# Residue replacements in a minibinder against an Arcanobacterium PTS sugar transporter

The target was a PTS sugar transporter from Arcanobacterium, possibly a single domain of it.

Target sequence: MRITEEVAAERPHLQAEEVVAACGGITNIRRIDGSISRITLFLFDMTLVDVLRLRQMGIYSVVIQKESVQLIIGPEAETLLYKIAEKFGNPEEKF

Starting binder sequence: EYEFDEDDWYVDISGMDPEDRREAFRTLDRLFAEALRAGLAGDRAATRRIVRLFLRLLRRALA

Predicted structure:
């Protein structure tokens, strides 16, 4: 019996580029952080967060704070965090 | 077509007491860690139940 990948179609497949865009783009992100189930994006301008767009991507919940948004993603949170961090390295070449 | 209630997926906690906020997120992380140990990390329904409980706790703390 093979590994049961044939029923994995329900897991969210988040694209880092779309998450970043829904949060106002890479230049709007001051810092990111993460944990077992979620990522936190600290933002310069909270009004640029497109909450409905984040929901439509399959994010389970969007929690708004004063200067940050936390995205409750489930088990793929760490993978998404790393993918977004890669974009900080490239687009943020201020040096 | 997707139908959902804003109370089920979106909450603004900027007015929440910081210690209550930290406790709620610690609870969320604990529940996900427990689900992982139980082999439920890929179970979307279990994930949704955890998130719904968490959001209910947040809303009660904000009331």
């Amino acid at each position: 019996m093979r590994i049961t990948e044939e029923v994995a179609a329900e897991r969210p497949h988040l694209q880092a580029e779309e998450v970043v865009a829904a949060c106002g783009g890479i230049t709007n992100i001051r810092r990111i952080d993460g944990s077992i189930s979620r990522i936190t994006l600290f933002l310069f301008d909270m009004t640029l967060v497109d909450v409905l767009r984040l929901r439509q991507m399959g994010i389970y919940s969007v929690v708004i704070q004063k200067e940050s948004v936390q995205l409750i993603i489930g088990p793929e949170a760490e993978t998404l965090l790393y993918k977004i961090a890669e974009k900080f390295g490239n687009p943020e070449e201020k040096f | 077509e997707y139908e959902f209630d804003e109370d089920d997926w979106y909450v603004d906690i900027s007015g929440m007491d910081p210690e209550d906020r930290r406790e709620a997120f610690r609870t969320l992380d604990r529940l996900f860690a427990e689900a992982l140990r139980a082999g439920l990390a890929g179970d979307r329904a279990a994930t949704r139940r955890i998130v719904r409980l968490f959001l209910r706790l947040l809303r009660r703390a904000l009331a």

All structures and binding outcomes described here were predicted by computation, and none came from an assay.

## The binder's N-terminal loop and helix contacts

The first variant combined Y2P, W9Q and T47Q. In the binder loop, Y2 had no persistent contact, while W9 lay against target V51, R55 and V62 and made backbone hydrogen bonds to S61 and V62. Binder T47, in helix 2, rested on target Y60. Seemingly, the variant's predicted affinity was far lower than that of the template, the best design at that point. It could not be placed reliably on the target, and the loss could not be assigned to one replacement.

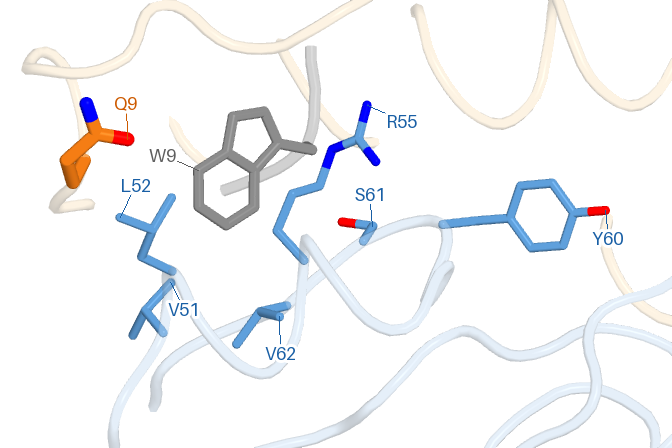
W9Q overlaid on the template's pose near target V51, R55 and V62, with the old side chain gray, the new one orange and target residues blue. Here and below, any dashes link polar atoms that lie close in one sampled model; a bond that most other predictions lack is treated as absent in the text.

The next variant carried W9F, F25L and T47Q. Besides changing binder W9 and T47, it altered F25 in helix 1, whose ring met target R38, V63 and Q70. The computed effect was strongly unfavorable for binding, and no dependable complex emerged. Leucine lacks the broad face of phenylalanine and may have been unable to span those target residues.

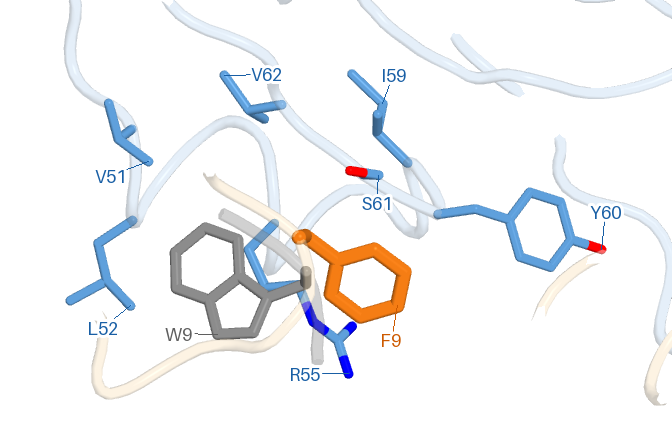
W9F overlaid on the template's pose near target V51, R55 and V62.

I13L, L28Q and A33T were tried together. Binder I13 touched target V63 and Q65 and shared a backbone hydrogen bond with I64. In helix 1, L28 contacted target I72, and A33 grazed target I36. When placed in the template, these replacements shifted predicted binding sharply for the worse, leaving the pose uncertain. Glutamine may have been too polar beside target I72, and leucine may have fitted differently from the β-branched isoleucine.

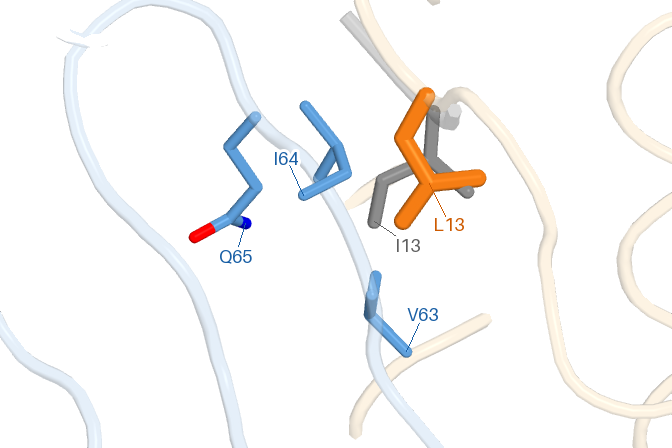
I13L beside target V63, I64 and Q65.

Another variant introduced D12I, D29W and A41W. Binder D12 lay against target I64, and A41, between the helices, against target P75. Binder D29, in helix 1, hydrogen-bonded to target S35, touched I36 and formed a salt bridge with R38. After these replacements, the expected affinity was much lower and the binding mode was unresolved. Tryptophan cannot replace a carboxylate's pairing with arginine, and the added bulk may also have crowded the interface.

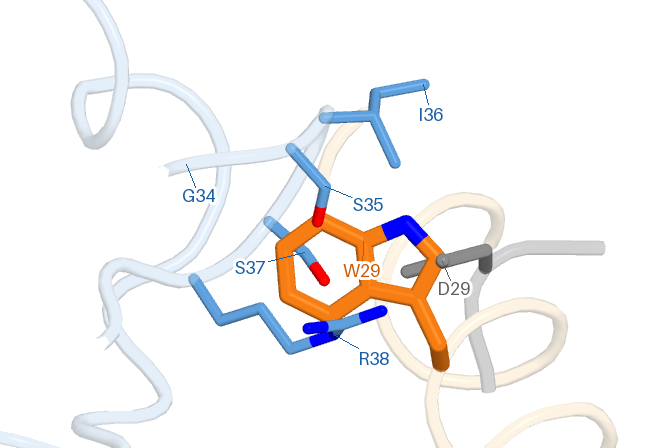
D29W overlaid on the template's pose near target S35, I36 and R38.

V11F and D12V were then combined with F25L. Binder V11 covered target V63 and paired through its backbone with V62 and I64, while binder D12 and F25 made the contacts already described. This variant's affinity appeared far below the template's in the model, which gave no trustworthy placement. A large ring at position 11 might have disturbed the backbone pairing, although F25L was again a possible cause.

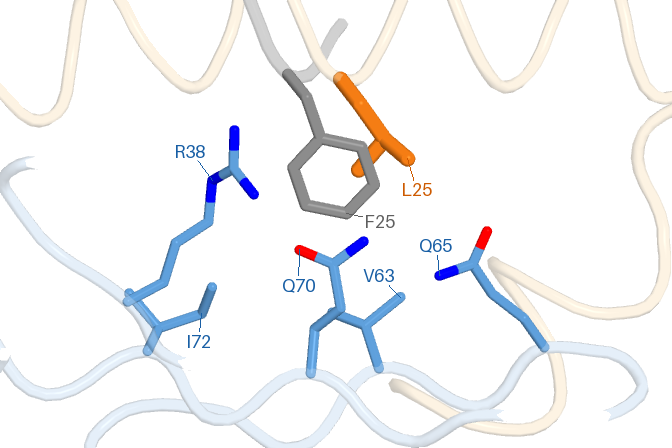
F25L overlaid on the template's pose near target R38, V63 and Q70.

## The flanks of the interface

L36V, R48F and F54Q altered both binder helices. L36 lightly touched target I36, R48 lay on target Y60, and F54 made marginal contact with target V63 and I72. The predicted effect on binding was highly unfavorable, and the binder's position was poorly defined. These modest contacts did not readily explain so large a loss. The shorter or more polar side chains may have weakened the binder's own core.

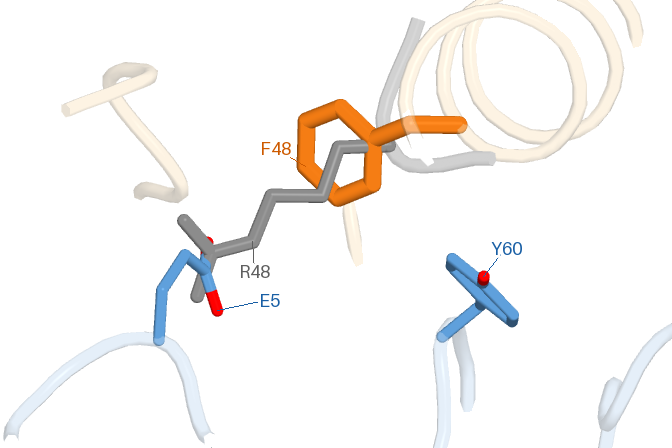
R48F with target E5 and Y60.

The following variant contained W9Q, Y10R and R21Q. Binder W9 occupied the patch around target V51, R55 and V62, and Y10 contacted target V51 and I64. Binder R21, in helix 1, only brushed target Q65. Placed in the template, the set shifted predicted binding favorably, and this variant became the new template.

Binder Q21 now hydrogen-bonded to target Q65, a natural pairing of two amides. Binder Q9 retained only target R55, and R10 only target V51. Elsewhere, binder F54 settled against target I72, while binder L55 lost its contact with target S61. The new hydrogen bond may have contributed, but no replacement was isolated. The loop's two aromatic residues were evidently dispensable in this combination, so the first variant's loss probably did not arise from W9Q alone.

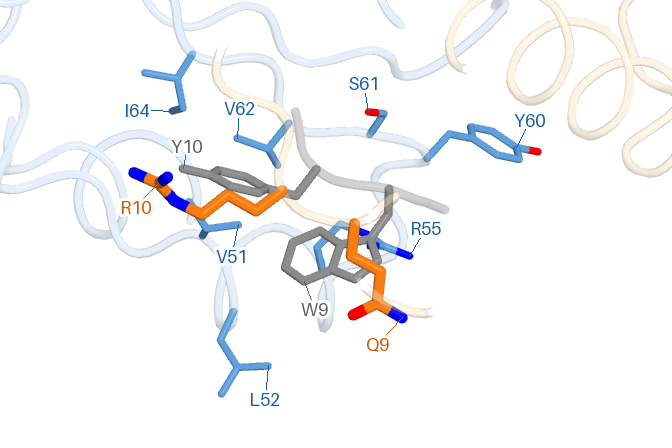
W9Q and Y10R near target V51, R55, V62 and I64.

## The target strand and the surface around R38

V11I, F25L and D29L were made in the new template. Binder V11 paired with the target strand at V62 and I64, F25 lay across target R38, V63 and Q70, and D29 held the salt bridge to target R38. With these replacements, the modelled affinity dropped steeply and no reliable pose was found. Target R38 was offered neither its aromatic nor its acidic partner, a plausible reason for the decline.

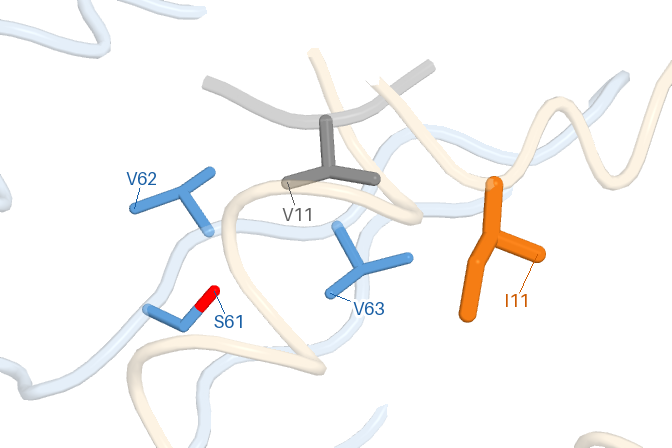
V11I overlaid on the template's pose beside target S61, V62 and V63.

A further variant carried F25A, L36V and R44E. Binder F25 was the ring against target R38, V63 and Q70, whereas L36 and R44 (helix 2) merely skimmed target I36 and Y60, respectively. Its affinity was predicted to be much lower than the template's, with no well-defined complex. Alanine would leave most of the ring's space empty, making F25A the likeliest cause, though L36V had also appeared in an earlier loss.

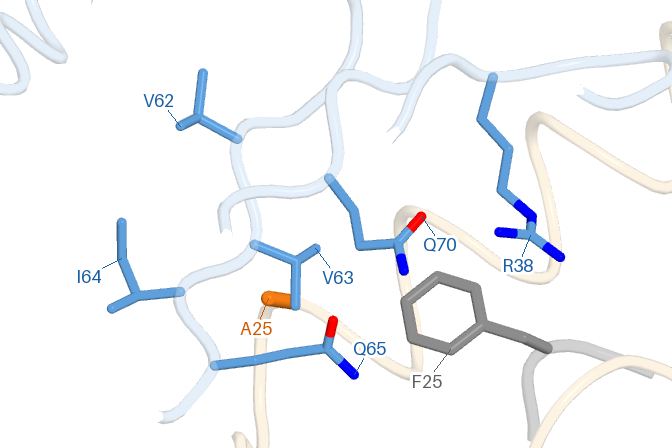
F25A overlaid on the template's pose near target R38, V63 and Q70.

F25A was also tested with V11N and A41S. Binder V11 and F25 both touched target V63, and A41 was in slight contact with target P75. The effect was computed to be strongly unfavorable for binding, and the docking became uncertain. Exchanging valine for a polar amide while removing the ring probably deprived target V63 of much of its hydrophobic cover.

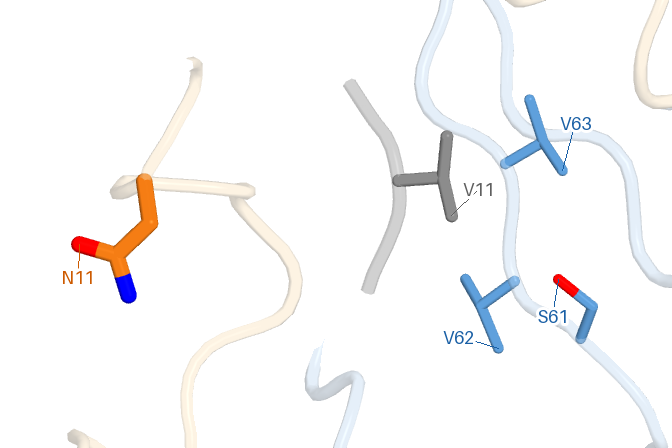
V11N overlaid on the template's pose beside target S61, V62 and V63.

S14T, T47Q and L55I came next. Binder S14 made a backbone hydrogen bond with target I64 and touched Q65 and K66. In helix 2, T47 rested on target Y60, and L55 was just within reach of target S61. Introduced into the template, these replacements greatly weakened predicted binding, and no pose could be trusted. The contacts offered no clear explanation. Added β-branching might have strained the loop at position 14 or the helix at position 55.

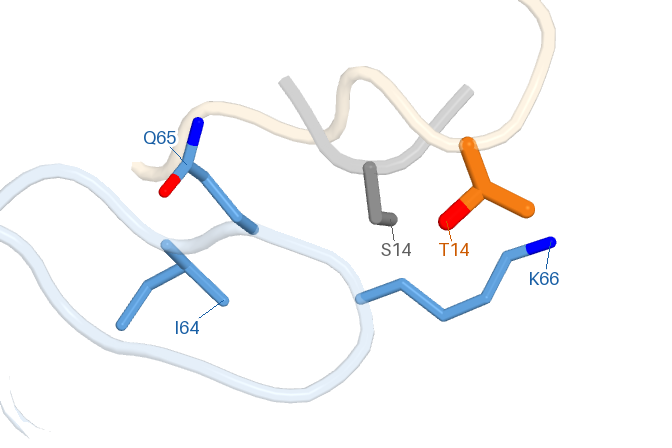
S14T overlaid on the template's pose beside target I64, Q65 and K66.

D8P, V11I and I13G all fell in the binder loop. D8 had no lasting target contact, while V11 and I13 both touched target V63 and hydrogen-bonded to the backbone of its strand. After the replacements, the expected affinity was far lower and the interface was indeterminate. Glycine removes a hydrophobic side chain and adds flexibility, and proline restricts the backbone, so either could have upset the pairing.

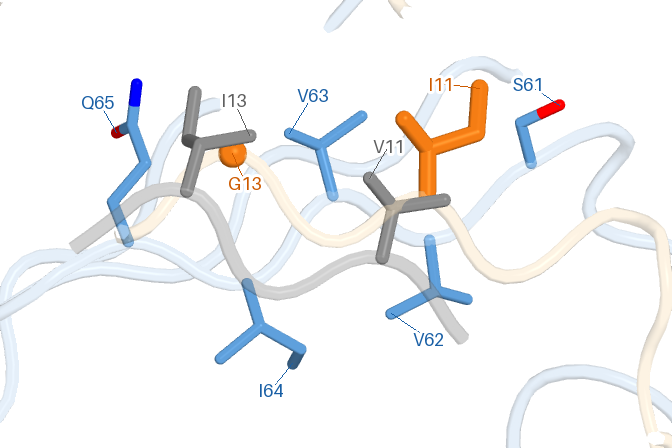
V11I and I13G along target residues S61 to Q65.

V11L was combined with D29W and F32T. Binder V11 lay along the target strand, D29 engaged target S35, I36 and R38, and F32, in helix 1, covered target I36 and S37. Relative to the template, the variant seemed to have much lower affinity in the prediction, with no credible binding mode. Loss of both the carboxylate and the neighboring ring may have released helix 1. Even the conservative changes at position 11 had occurred only alongside other suspect replacements, so their own cost was unknown.

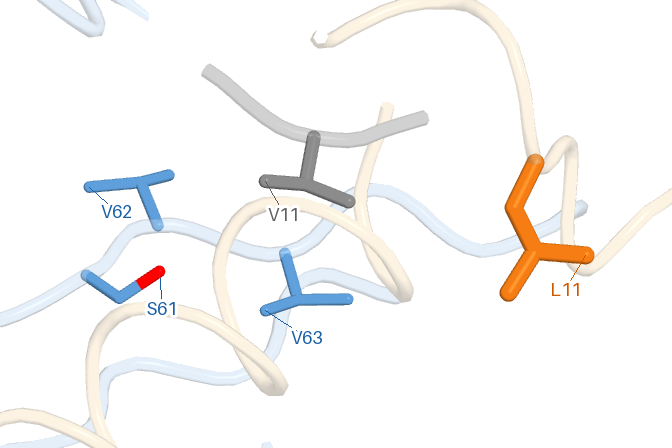
V11L overlaid on the template's pose beside target S61, V62 and V63.

## The surface around target Y60, I36 and P75

R44E, T47Q and R59Q all lay in binder helix 2. R44 grazed target Y60, T47 rested on the same ring, and R59 made no regular contact. The predicted effect was favorable for binding, and the variant was carried forward as the template.

Binder E44 contacted target R11 and Y60, while Q47 hydrogen-bonded to target Y60 and lay against both it and P75. Binder L36 also gained contact with target P75, and Q59 remained without a steady partner. Glutamine's extra length probably brought its amide within reach of the tyrosine. An acid should also suit the vicinity of target R11 better than arginine, although no salt bridge was seen. Neither replacement could be credited alone, but their earlier appearances in weaker variants probably reflected the accompanying changes or the different template.

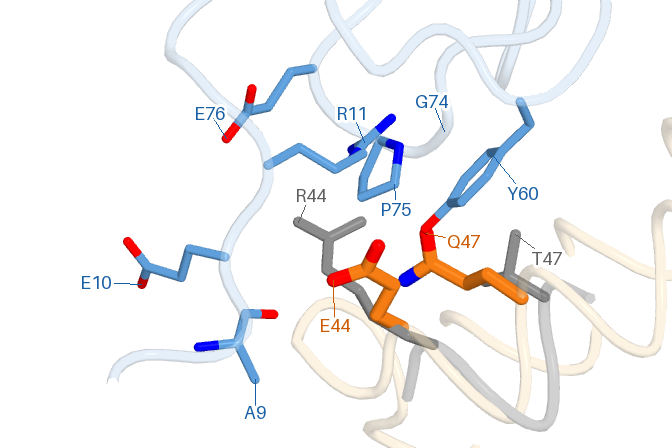
T47Q and R44E near target R11, Y60 and P75.

Q21H, F32I and A33L changed binder helix 1. Q21 hydrogen-bonded to target Q65, F32 lay on target S37 and G74, and A33 brushed target I36. In the template, this set shifted modelled binding far in the unfavorable direction, and the complex was no longer reliably defined. Like threonine before it, isoleucine may have been a poor substitute for a flat ring against small target residues. Histidine may also have disrupted the amide pairing.

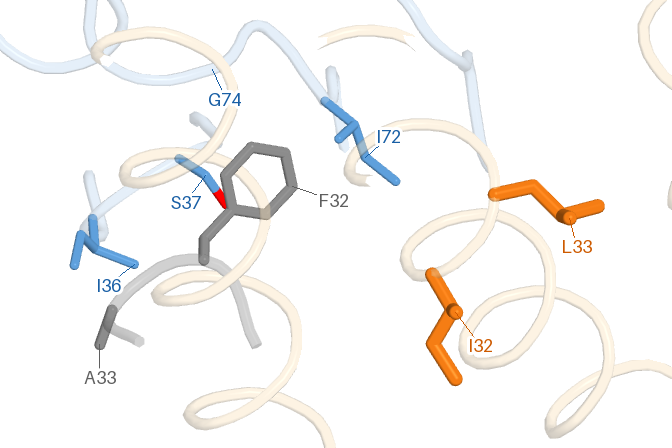
F32I and A33L overlaid on the template's pose near target I36, S37 and G74.

D5T, L36I and A41G were introduced together. In this template, binder loop residue D5 formed a salt bridge with target R55, L36 touched target I36 and P75, and A41 grazed target P75. After these replacements, the predicted affinity was about the same, and the template was retained.

Binder T5 lost the salt bridge, while I36 and G41 kept their predecessors' contacts. Binder D29 gained a hydrogen bond to target S37, and F32 reached target P75. The salt bridge may have contributed little, or these gains may have offset its loss.

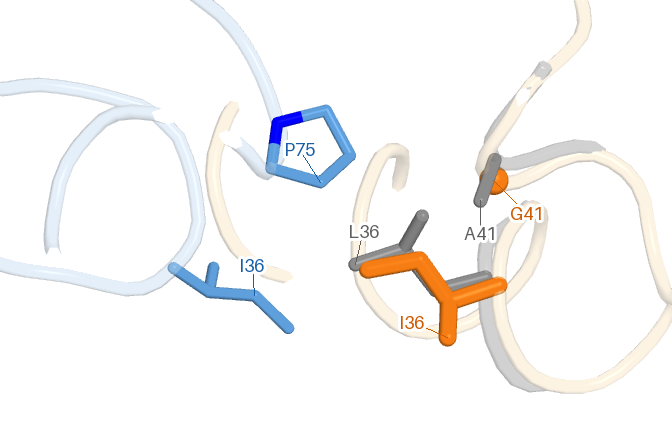
L36I and A41G beside target I36 and P75.

## The interface as a whole

The best design carried W9Q, Y10R, R21Q, R44E, T47Q and R59Q. It was predicted to bind far better than the starting design, with a confidently modelled interface.

Final binder sequence: EYEFDEDDQRVDISGMDPEDQREAFRTLDRLFAEALRAGLAGDEAAQRRIVRLFLRLLQRALA

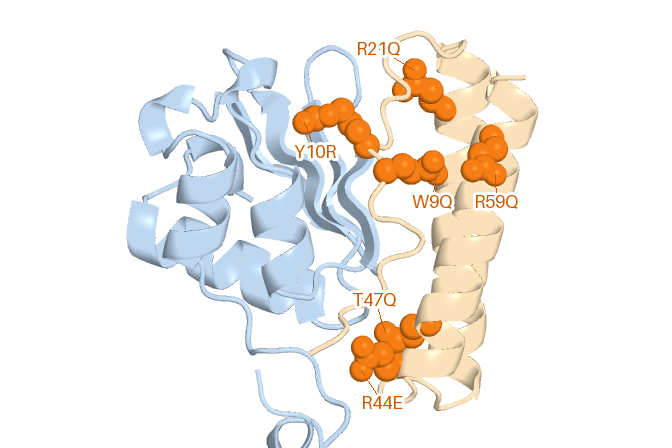
The final complex, with the target pale blue, the binder pale orange and the side chains that differ from the start as orange spheres.

Because replacements were always made in groups, the preferences at individual positions were inferences. The predictions favored a binder loop, residues 11 to 14, that paired with the backbone of target I64 and covered target V63 with compact, β-branched V11 and I13. In binder helix 1, they favored aromatic F25 against target R38, V63 and Q70, acidic D29 beside target S35 and R38, and aromatic F32 over target S37 and G74. Hydrophobic binder L28 and F54 suited target I72, and either leucine or isoleucine at binder position 36 served against target I36 and P75.

At the edges, the predictions favored polar partners: binder Q21 for target Q65, Q47 for target Y60, and E44 near target R11. The aromatic residues at binder positions 9 and 10 and the D5 salt bridge appeared dispensable. The changes to avoid were shrinking binder F25 or F32, removing the D29 carboxylate, and altering V11 or I13, since every variant containing one of them was predicted to bind far more weakly.